# Redesigning a minibinder against a Halanaerobiaceae nucleotidase

The target is a nucleotidase from a Halanaerobiaceae bacterium.

Target sequence: MSLARIIGIDIDGVITDETHINENIWHNALCNYLGYEIPRVKDSYYFDEAYDLPGEIIIDFLEKNIANIYAEVKLAAGARETITYLYNNEFEIHLITAREPEFEKITRKWLEDHQIPYTSLSHDENKAPLALEKGISLFLEDNACNSEALASYNIPVILFDKFHNRHLKENSIIKRVNNWTEAKKLIQEYYSL

Starting minibinder: MSEEEEEEEEYIRRLFLRELRQPKRKLNDAIIQFEVLIRKLENLPDDDDEEIEKLIEKLEEVIEKIEEYLEAIKKYIEKYRDFYDENKKN

Co-folded model of the target and the binder:
């Protein structure tokens, strides 16, 4: 078993706080785009399913708003402090995001403005093969599909609790956390810090 | 071809590619789920008939989703082909 200090971290829903002070940035932006309030009707990761809206509307909404959301989203509590702690303990920090490559500049600026240290930033929807290639020994994620894929390659996952991933049950390799305080504890246990 | 016609074609192409983004992502996620389910079957004891049946049912559900997402993608491709065929005649 390798105890290599090489950690993979998702950005959205892990380093970012999309529901800062109980205000969901995506929900608020969608309602503002529409000009009226609508409820979420399903706990889906996909906006057209979550709100029962035509795909054309969601595409236009995202085209007009996604860059601003990526630029303005808040930092998750404890993320900077924990990542900095890991970096100072000689961890390789590999950020792997499903954000499209066209948002790389906005993403790097956001990370730098929030003083998040990292070794690399990669854009890939299929995170598990890349994580294996980079020798990642632990992955922090909020997406159920990616978490199951990582686990299938025997890469331990710390899963940040979200409405869209509550159907995924914990096991010996996927451990659920509610915040960075809990995540840091599991990281320290795993690497005997 | 004028600069205005070239700019319009580029705009329509960008819109087409963006329309594909969501169904393409859903398709990719479904393919990942399919692979995860296959791995679970590979690691399952031969005599766990109840769990085998559950995995088969999940595989069938994923295939139905894949078929749905492929149909959506096919409709977008037909839409872009129609635009391209109309503009190519000019």
């Amino acid at each position: 078993m390798s105890l290599a200090r090489i950690i993979g971290i998702d950005i959205d829903g892990v380093i970012t706080d999309e529901t800062h002070i109980n205000e969901n940035i995506w929900h608020n932006a969608l309602c503002n785009y529409l000009g009226y309030e609508i409820p979420r009707v399903k706990d889906s990761y996909y906006f057209d399913e979550a709100y029962d809206l035509p795909g054309e509307i969601i595409i236009d909404f995202l085209e007009k708003n996604i860059a601003n959301i990526y630029a303005e989203v808040k930092l998750a509590a404890g993320a900077r402090e924990t990542i900095t702690y890991l970096y100072n303990n000689e961890f390789e920090i590999h950020l792997i995001t499903a954000r499209e490559p066209e948002f790389e500049k906005i993403t790097r600026k956001w990370l730098e403005d929030h003083q998040i240290p990292y070794t690399s930033l990669s854009h890939d929807e299929n995170k598990a093969p890349l994580a294996l290639e980079k020798g990642i020994s632990l992955f922090l994620e909020d997406n159920a599909c990616n978490s199951e894929a990582l686990a299938s390659y025997n890469i331990p996952v710390i899963l940040f609790d979200k409405f869209h991933n509550r159907h995924l049950k914990e096991n010996s390799i996927i451990k659920r956390v509610n915040n960075w305080t809990e995540a840091k504890k599991l990281i320290q246990e795993y690497y005997s810090l | 071809m004028s600069e205005e016609e070239e700019e319009e074609e580029e705009y329509i192409r960008r819109l087409f590619l963006r329309e594909l983004r969501q169904p393409k992502r859903k398709l990719n996620d479904a393919i990942i789920q399919f692979e995860v389910l296959i791995r679970k079957l590979e690691n399952l004891p031969d005599d766990d008939d109840e769990e085998i049946e559950k995995l088969i049912e999940k595989l069938e559900e994923v295939i139905e989703k894949i078929e749905e997402y492929l149909e959506a993608i096919k409709k977008y491709i037909e839409k872009y082909r129609d635009f391209y065929d109309e503009n190519k005649k000019n």

All structures and binding changes here are computed predictions, and none has been confirmed by measurement.

## Arg21→Trp

What happens when tryptophan replaces Arg21 in the binder's first helix? Predicted affinity is essentially unchanged. Arginine forms salt bridges with target Glu100 and Glu102, whereas tryptophan only grazes Glu100. These bridges seem dispensable, perhaps because water competes well for the charges. The starting design remains the incumbent, the best so far.

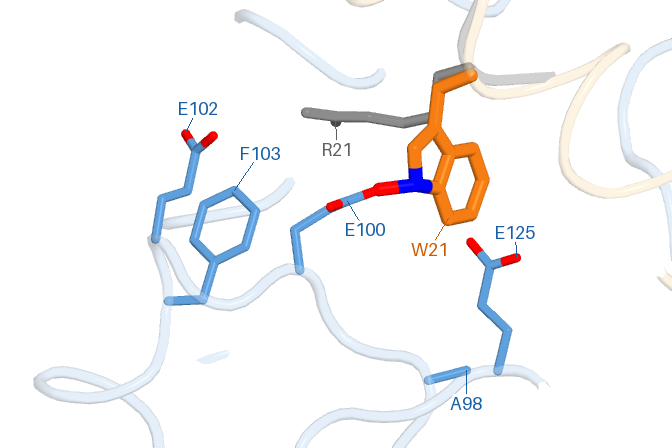
Arg21→Trp near target Glu100 and Glu102, with the old side chain gray, the new one orange and target residues blue. Here and below, any dashes link polar atoms that lie close in one sampled model; the text goes by what most predictions agree on, which may be fewer bonds.

## Lys26→Asp

How does reversing the charge with Lys26→Asp fare? The replacement is computed to be unfavorable and is dropped. Lysine lies against target Tyr46 and pairs with Asp48 and Glu49, while the mutant cannot be placed reliably on the target. Aspartate would bring negative charge to an acidic patch, so repulsion is a likely contributor.

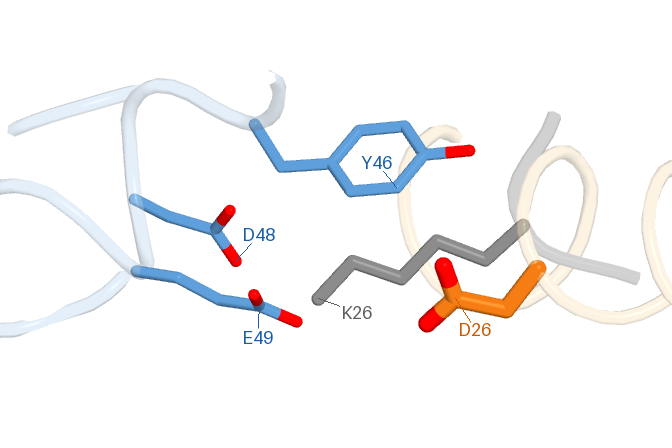
Lys26→Asp beside target Tyr46, Asp48 and Glu49.

## Gln22→Arg and Asp29→Arg

Does the first helix benefit from Gln22→Arg with Asp29→Arg? Predicted affinity falls, and neither is kept. In the incumbent, Gln22 hydrogen-bonds to target Asp48, and Asp29 hydrogen-bonds to target Tyr46 while touching Cys145. The mutant has no dependable bound model, so the loss cannot be assigned to either arginine.

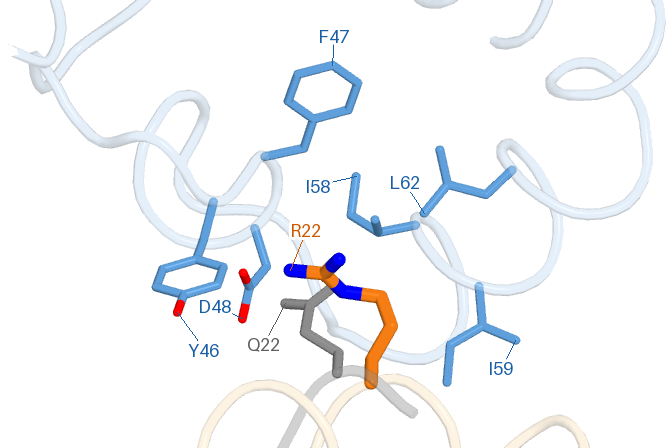
Gln22→Arg with target Tyr46, Phe47, Asp48, Ile58, Ile59 and Leu62.

## Glu19→Trp and Gln33→Arg

What comes of pairing Glu19→Trp with Gln33→Arg? The mutant is level with the incumbent by the score. Tryptophan rests on target Ile59, as glutamate does. Arginine turns a glancing contact into a salt bridge with target Glu148, and binder Tyr76 reaches target Glu56. The extra contacts bring no net predicted gain, and the incumbent stays.

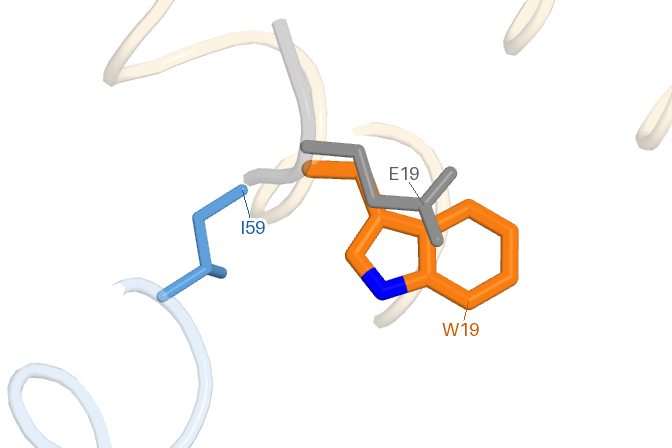
Glu19→Trp next to target Ile59.

## Lys26→His and Val36→Lys

How do Lys26→His and Val36→Lys perform together? They are inferior by the score and are discarded. Mostly neutral histidine would be a weak substitute in the salt bridges to target Asp48 and Glu49. Lysine would add charge where valine fits against target Glu148 and Ala149. Either could matter, but the mutant's placement is too uncertain to tell.

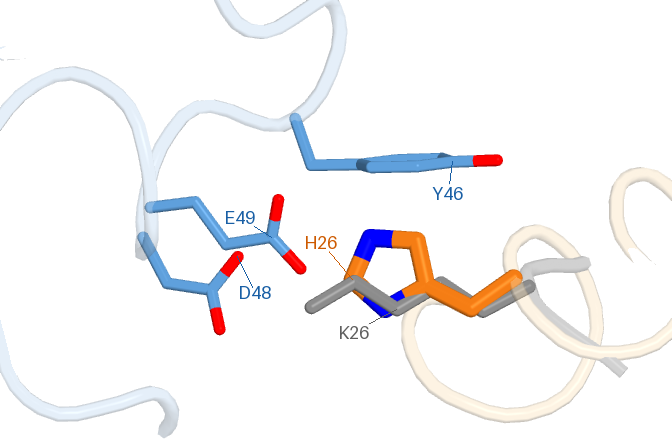
Lys26→His laid onto the earlier design's pose, beside target Tyr46, Asp48 and Glu49.

## Gln22→Ile and Asn28→Ser

What is the effect of Gln22→Ile with Asn28→Ser? Predicted affinity rises, and this mutant becomes the incumbent. Position 22 exchanges its hydrogen bond to target Asp48 for contact with Gly55, Ile58 and Ile59, a nonpolar patch on a target helix. Serine loses asparagine's faint contact with target Glu125 and Asn126, and binder Arg21 parts from target Glu102. Burying isoleucine is the likelier source of the gain, though it is not tested alone.

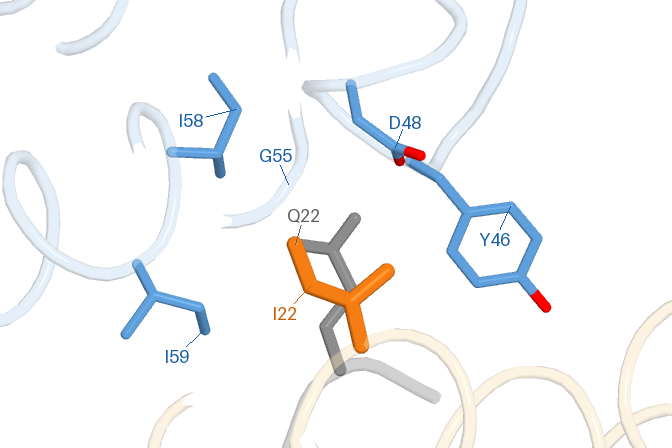
Gln22→Ile with target Asp48, Gly55, Ile58 and Ile59.

## Arg18→Gln, Arg21→Asp, Ile22→Val and Tyr69→Phe

Where do Arg18→Gln, Arg21→Asp, Ile22→Val and, in the second helix, Tyr69→Phe lead? Predicted affinity falls steeply, and all are rejected. In the incumbent, Arg18 pairs with target Asp60 and Glu63, and Arg21 with Glu63. Ile22 covers the nonpolar patch, while Tyr69 only brushes target Glu49. No reliable complex emerges for the mutant. Stripping positive charge from an acidic surface may be costly, but the causes cannot be separated.

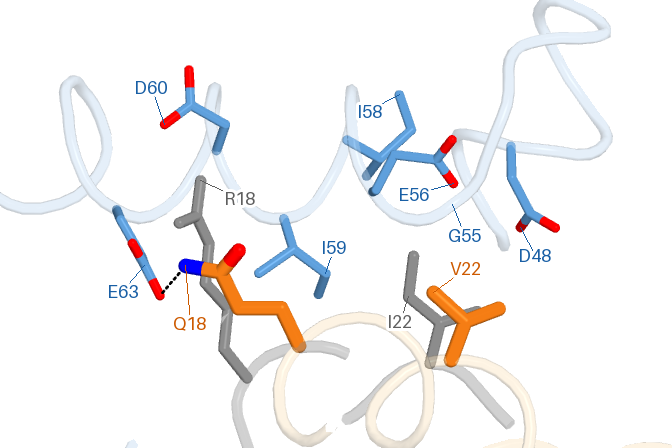
Arg18→Gln and Ile22→Val with target Asp48, Ile58, Ile59, Asp60 and Glu63.

## Lys26→Tyr

How does the incumbent respond to Lys26→Tyr? The change is computed to be unfavorable, so lysine stays. Neutral tyrosine cannot reproduce the salt bridges to target Asp48 and Glu49. With no trustworthy bound model, there is no evidence that its ring finds compensating contacts in this design.

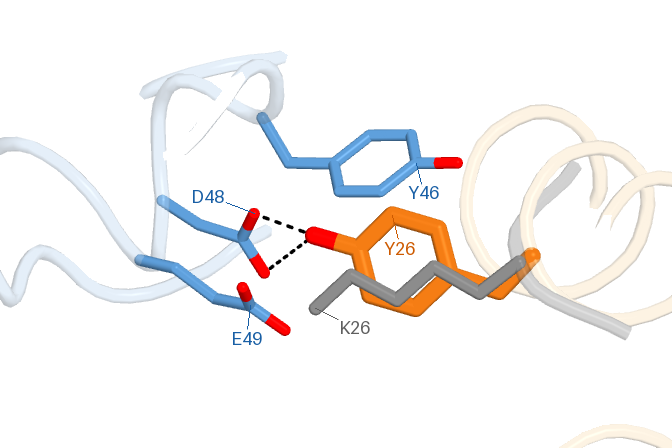
Lys26→Tyr beside target Tyr46, Asp48 and Glu49.

## Pro23→Ile

Does Pro23→Ile, midway along the first helix, make a difference? The mutant is superior by the score and takes over as incumbent. Neither residue touches the target consistently. Proline disrupts helical hydrogen bonding, so removing it may let the helix settle differently. In keeping with that, binder Tyr11 gains a hydrogen bond to target Asp60, and binder Tyr11 and Arg14 reach target Glu63, although binder Ile22 leaves target Ile58.

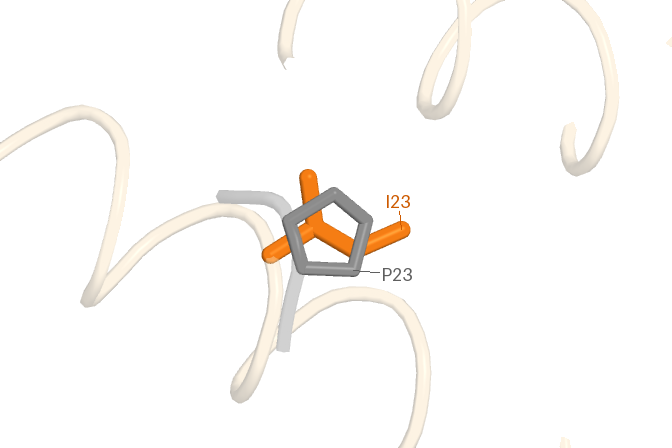
Pro23→Ile, with no target residue close enough to be drawn.

## Arg39→Trp

What does Arg39→Trp do toward the end of the first helix? Predicted affinity falls, and arginine is retained. It lies against target Ser152 and Tyr153 and hydrogen-bonds to both, whereas tryptophan merely touches Ser152. Binder Ile22 also loses target Ile59, and binder Val36 loses target Ser152. The cost may come from the missing Tyr153 interaction or from this wider loosening.

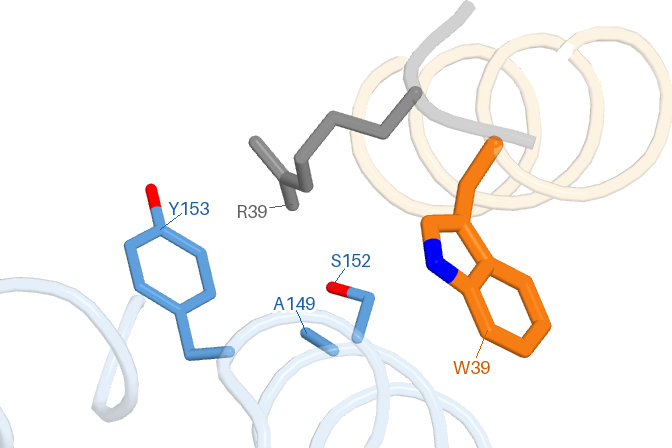
Arg39→Trp near target Ala149, Ser152 and Tyr153.

## Asp29→Gln

What follows from Asp29→Gln? It is computed to be favorable and joins the incumbent. Glutamine preserves aspartate's hydrogen bond to target Tyr46 and its contact with Cys145, then adds hydrogen bonds to target Asn143 and Asn146. Its longer reach and its amide, which both donates and accepts hydrogen bonds, probably suit this polar site. Nearby, binder Arg21, Arg25 and Ser28 gain polar links to target Glu100, the Ala98 backbone and Glu125, respectively.

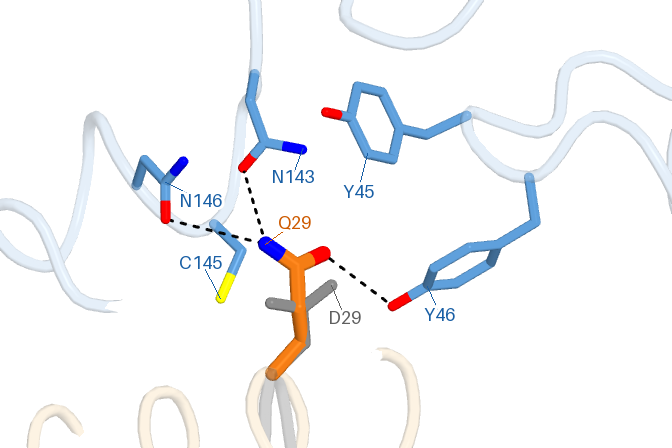
Asp29→Gln among target Tyr45, Tyr46, Asn143, Cys145 and Asn146.

## Lys26→Ala

What if Lys26→Ala trims that side chain to a methyl group? Predicted affinity drops sharply, and the mutant is set aside. Alanine loses lysine's contact with target Tyr46 and its salt bridges to Asp48 and Glu49. The links from binder Arg21 to target Glu100 and from binder Gln29 to target Asn146 also disappear. Position 26 appears to need enough reach to anchor this region.

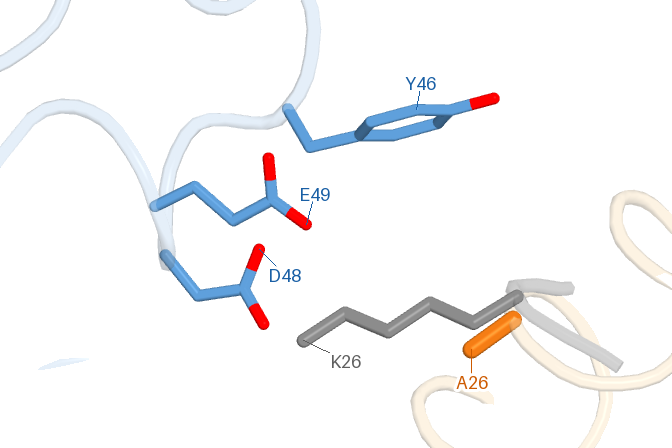
Lys26→Ala beside target Tyr46, Asp48 and Glu49.

## Lys26→Tyr, Ile32→Leu, Gln33→Glu and Ala72→Leu

How does Lys26→Tyr fare alongside Ile32→Leu, Gln33→Glu and Ala72→Leu? The combination is superior by the score and becomes the incumbent. The binder shifts on the target. Tyr26 gives up lysine's salt bridges, nestles against target Tyr45, Tyr46 and Leu62, and hydrogen-bonds to the Phe47 backbone.

Binder Leu32 keeps target Cys145 and trades Asn126 for Asn146, while binder Glu33 gains a hydrogen bond to target Tyr46. On the second helix, Leu72 reaches target Gly55 and Glu56, where alanine makes no lasting contact. Binder Ile22 now meets target Leu62, and binder Tyr11 and Arg14 let go.

Tyrosine alone is unfavorable in an earlier incumbent, so its fit here probably depends on the surrounding changes. No single replacement can take the credit.

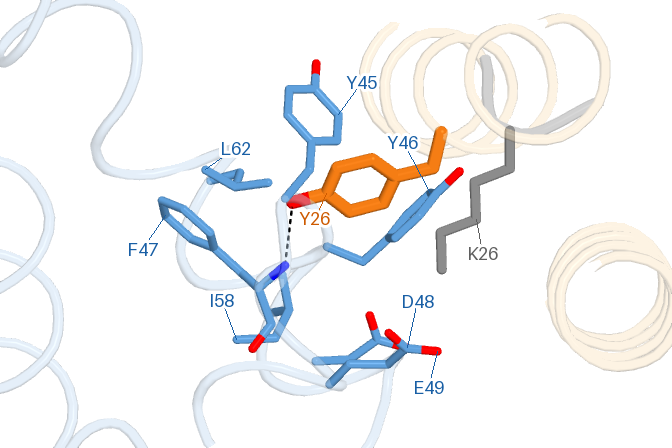
Lys26→Tyr with target Tyr45, Tyr46, Phe47, Asp48, Glu49 and Leu62.

## Leu15→Ala and Arg21→Gly

What results from shortening side chains with Leu15→Ala and Arg21→Gly? Predicted affinity rises, and both are carried forward. Alanine touches target Glu63, as leucine does. Glycine loses arginine's salt bridge to target Glu102 and hardly reaches Glu100. Binder Arg18 gains contact with Glu102 while losing its bridge to Glu63, and binder Glu19 ends up near the like charges of target Asp60 and Glu63. These contacts do not readily explain the gain.

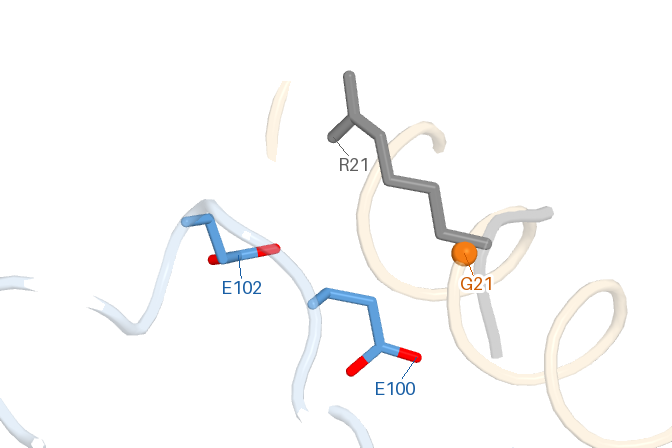
Arg21→Gly near target Glu100 and Glu102.

## Glu33→Ser, Arg39→Pro, Lys40→Ile and Leu72→Tyr

How do Glu33→Ser, Arg39→Pro, Lys40→Ile and Leu72→Tyr work as a set? The mutant is far inferior by the score, and the incumbent stands. The original residues supply, in order, hydrogen bonds to target Tyr46 and Ser152, a salt bridge to Glu148, and contact with Gly55 and Glu56. The mutant finds no convincing position on the target. Lost polar partners and a helix-breaking proline are plausible causes, but neither is isolated.

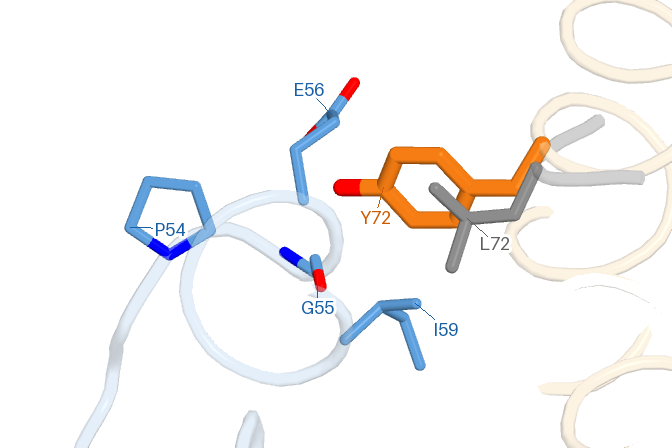
Leu72→Tyr laid onto the earlier design's pose, near target Pro54, Gly55, Glu56 and Ile59.

## Glu5→Gln and Arg39→Trp

What does Glu5→Gln with Arg39→Trp do to this incumbent? Predicted affinity hardly moves, and neither is adopted. Position 5 has no persistent target contact with either residue. Tryptophan replaces arginine's hydrogen bond to target Ser152 with simple contact, while binder Val36 gains target Ala149 and binder Leu72 gains target Ile59. These changes may roughly cancel.

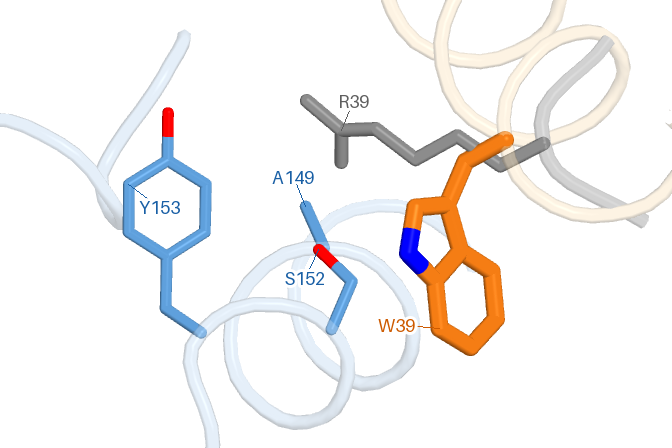
Arg39→Trp near target Ala149, Ser152 and Tyr153.

## Arg39→Trp

And what of Arg39→Trp by itself in the same incumbent? It is computed to be about neutral, so arginine stays. Tryptophan again leans on target Ser152, and binder Val36 again reaches target Ala149. Arg39 in this incumbent no longer engages target Tyr153, which may explain why a replacement that is unfavorable in the earlier design is tolerated here.

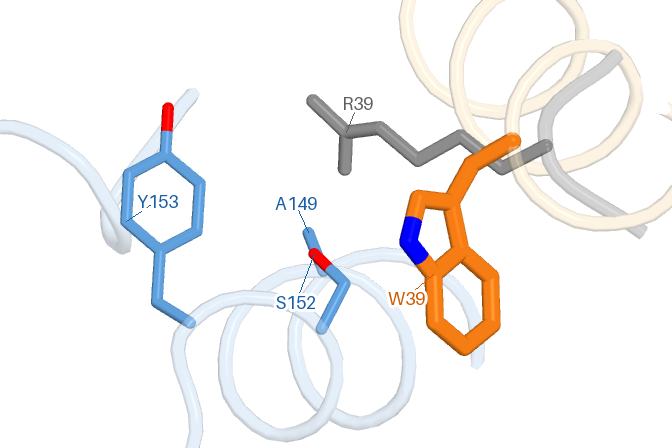
Arg39→Trp with target Ala149, Ser152 and Tyr153.

## Glu19→Leu and Tyr69→Ser

What is the outcome of Glu19→Leu with Tyr69→Ser? Predicted affinity falls, and both are rejected. Leucine keeps contact with target Ile59 and Glu63 and removes a negative charge near Asp60 and Glu63. Serine, however, loses tyrosine's contact with target Tyr46 and its hydrogen bond to Asp48, and binder Tyr26 slips off target Tyr45. Losing the aromatic side chain may outweigh any relief of repulsion, though the replacements are not tested separately.

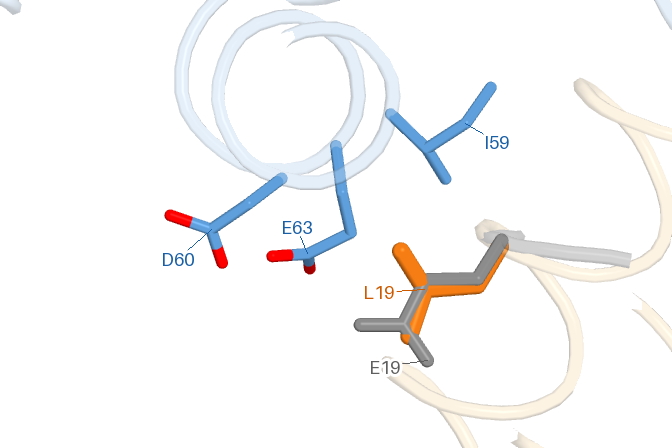
Glu19→Leu beside target Ile59, Asp60 and Glu63.

## What this target wants from a binder

The best design is the incumbent formed by Leu15→Ala and Arg21→Gly. It also carries Gln22→Ile, Pro23→Ile, Lys26→Tyr, Asn28→Ser, Asp29→Gln, Ile32→Leu, Gln33→Glu and Ala72→Leu. It is far superior to the start by the score, and its interface is modelled with confidence.

Final sequence: MSEEEEEEEEYIRRAFLRELGIIKRYLSQAILEFEVLIRKLENLPDDDDEEIEKLIEKLEEVIEKIEEYLELIKKYIEKYRDFYDENKKN

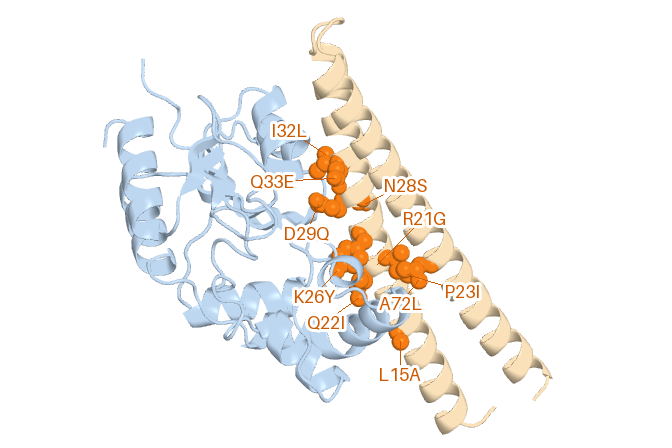
The whole final complex, with the target pale blue, the binder pale orange and side chains that differ from the start as orange spheres.

The predictions favor a proline-free first helix with nonpolar side chains at binder positions 22 and 23, facing target Leu62 and Ile59. Binder position 26 needs a substantial side chain that engages the region around target Tyr46: lysine pairing with Asp48 and Glu49 in the earlier arrangement, or tyrosine among Tyr45, Tyr46 and Leu62 in the shifted one. Glutamine is favored over aspartate at position 29, where it reaches target Asn143.

The best model also uses binder Leu32 against target Cys145, binder Glu33 and Tyr69 against target Tyr46, and binder Leu72 against target Gly55 and Glu56. Positive binder residues meet the acidic surroundings, with Arg18 at target Glu102, Arg25 at Glu100 and Lys40 at Glu148. These roles are less certain, since none is tested singly.

The predictions argue against aspartate or alanine at position 26, and against combinations that strip several polar contacts at once. Extra bulk at positions 21 and 39 brings no predicted gain. Above all, they favor judging each side chain in its current setting, because the same replacement can fare differently once the rest of the binder changes.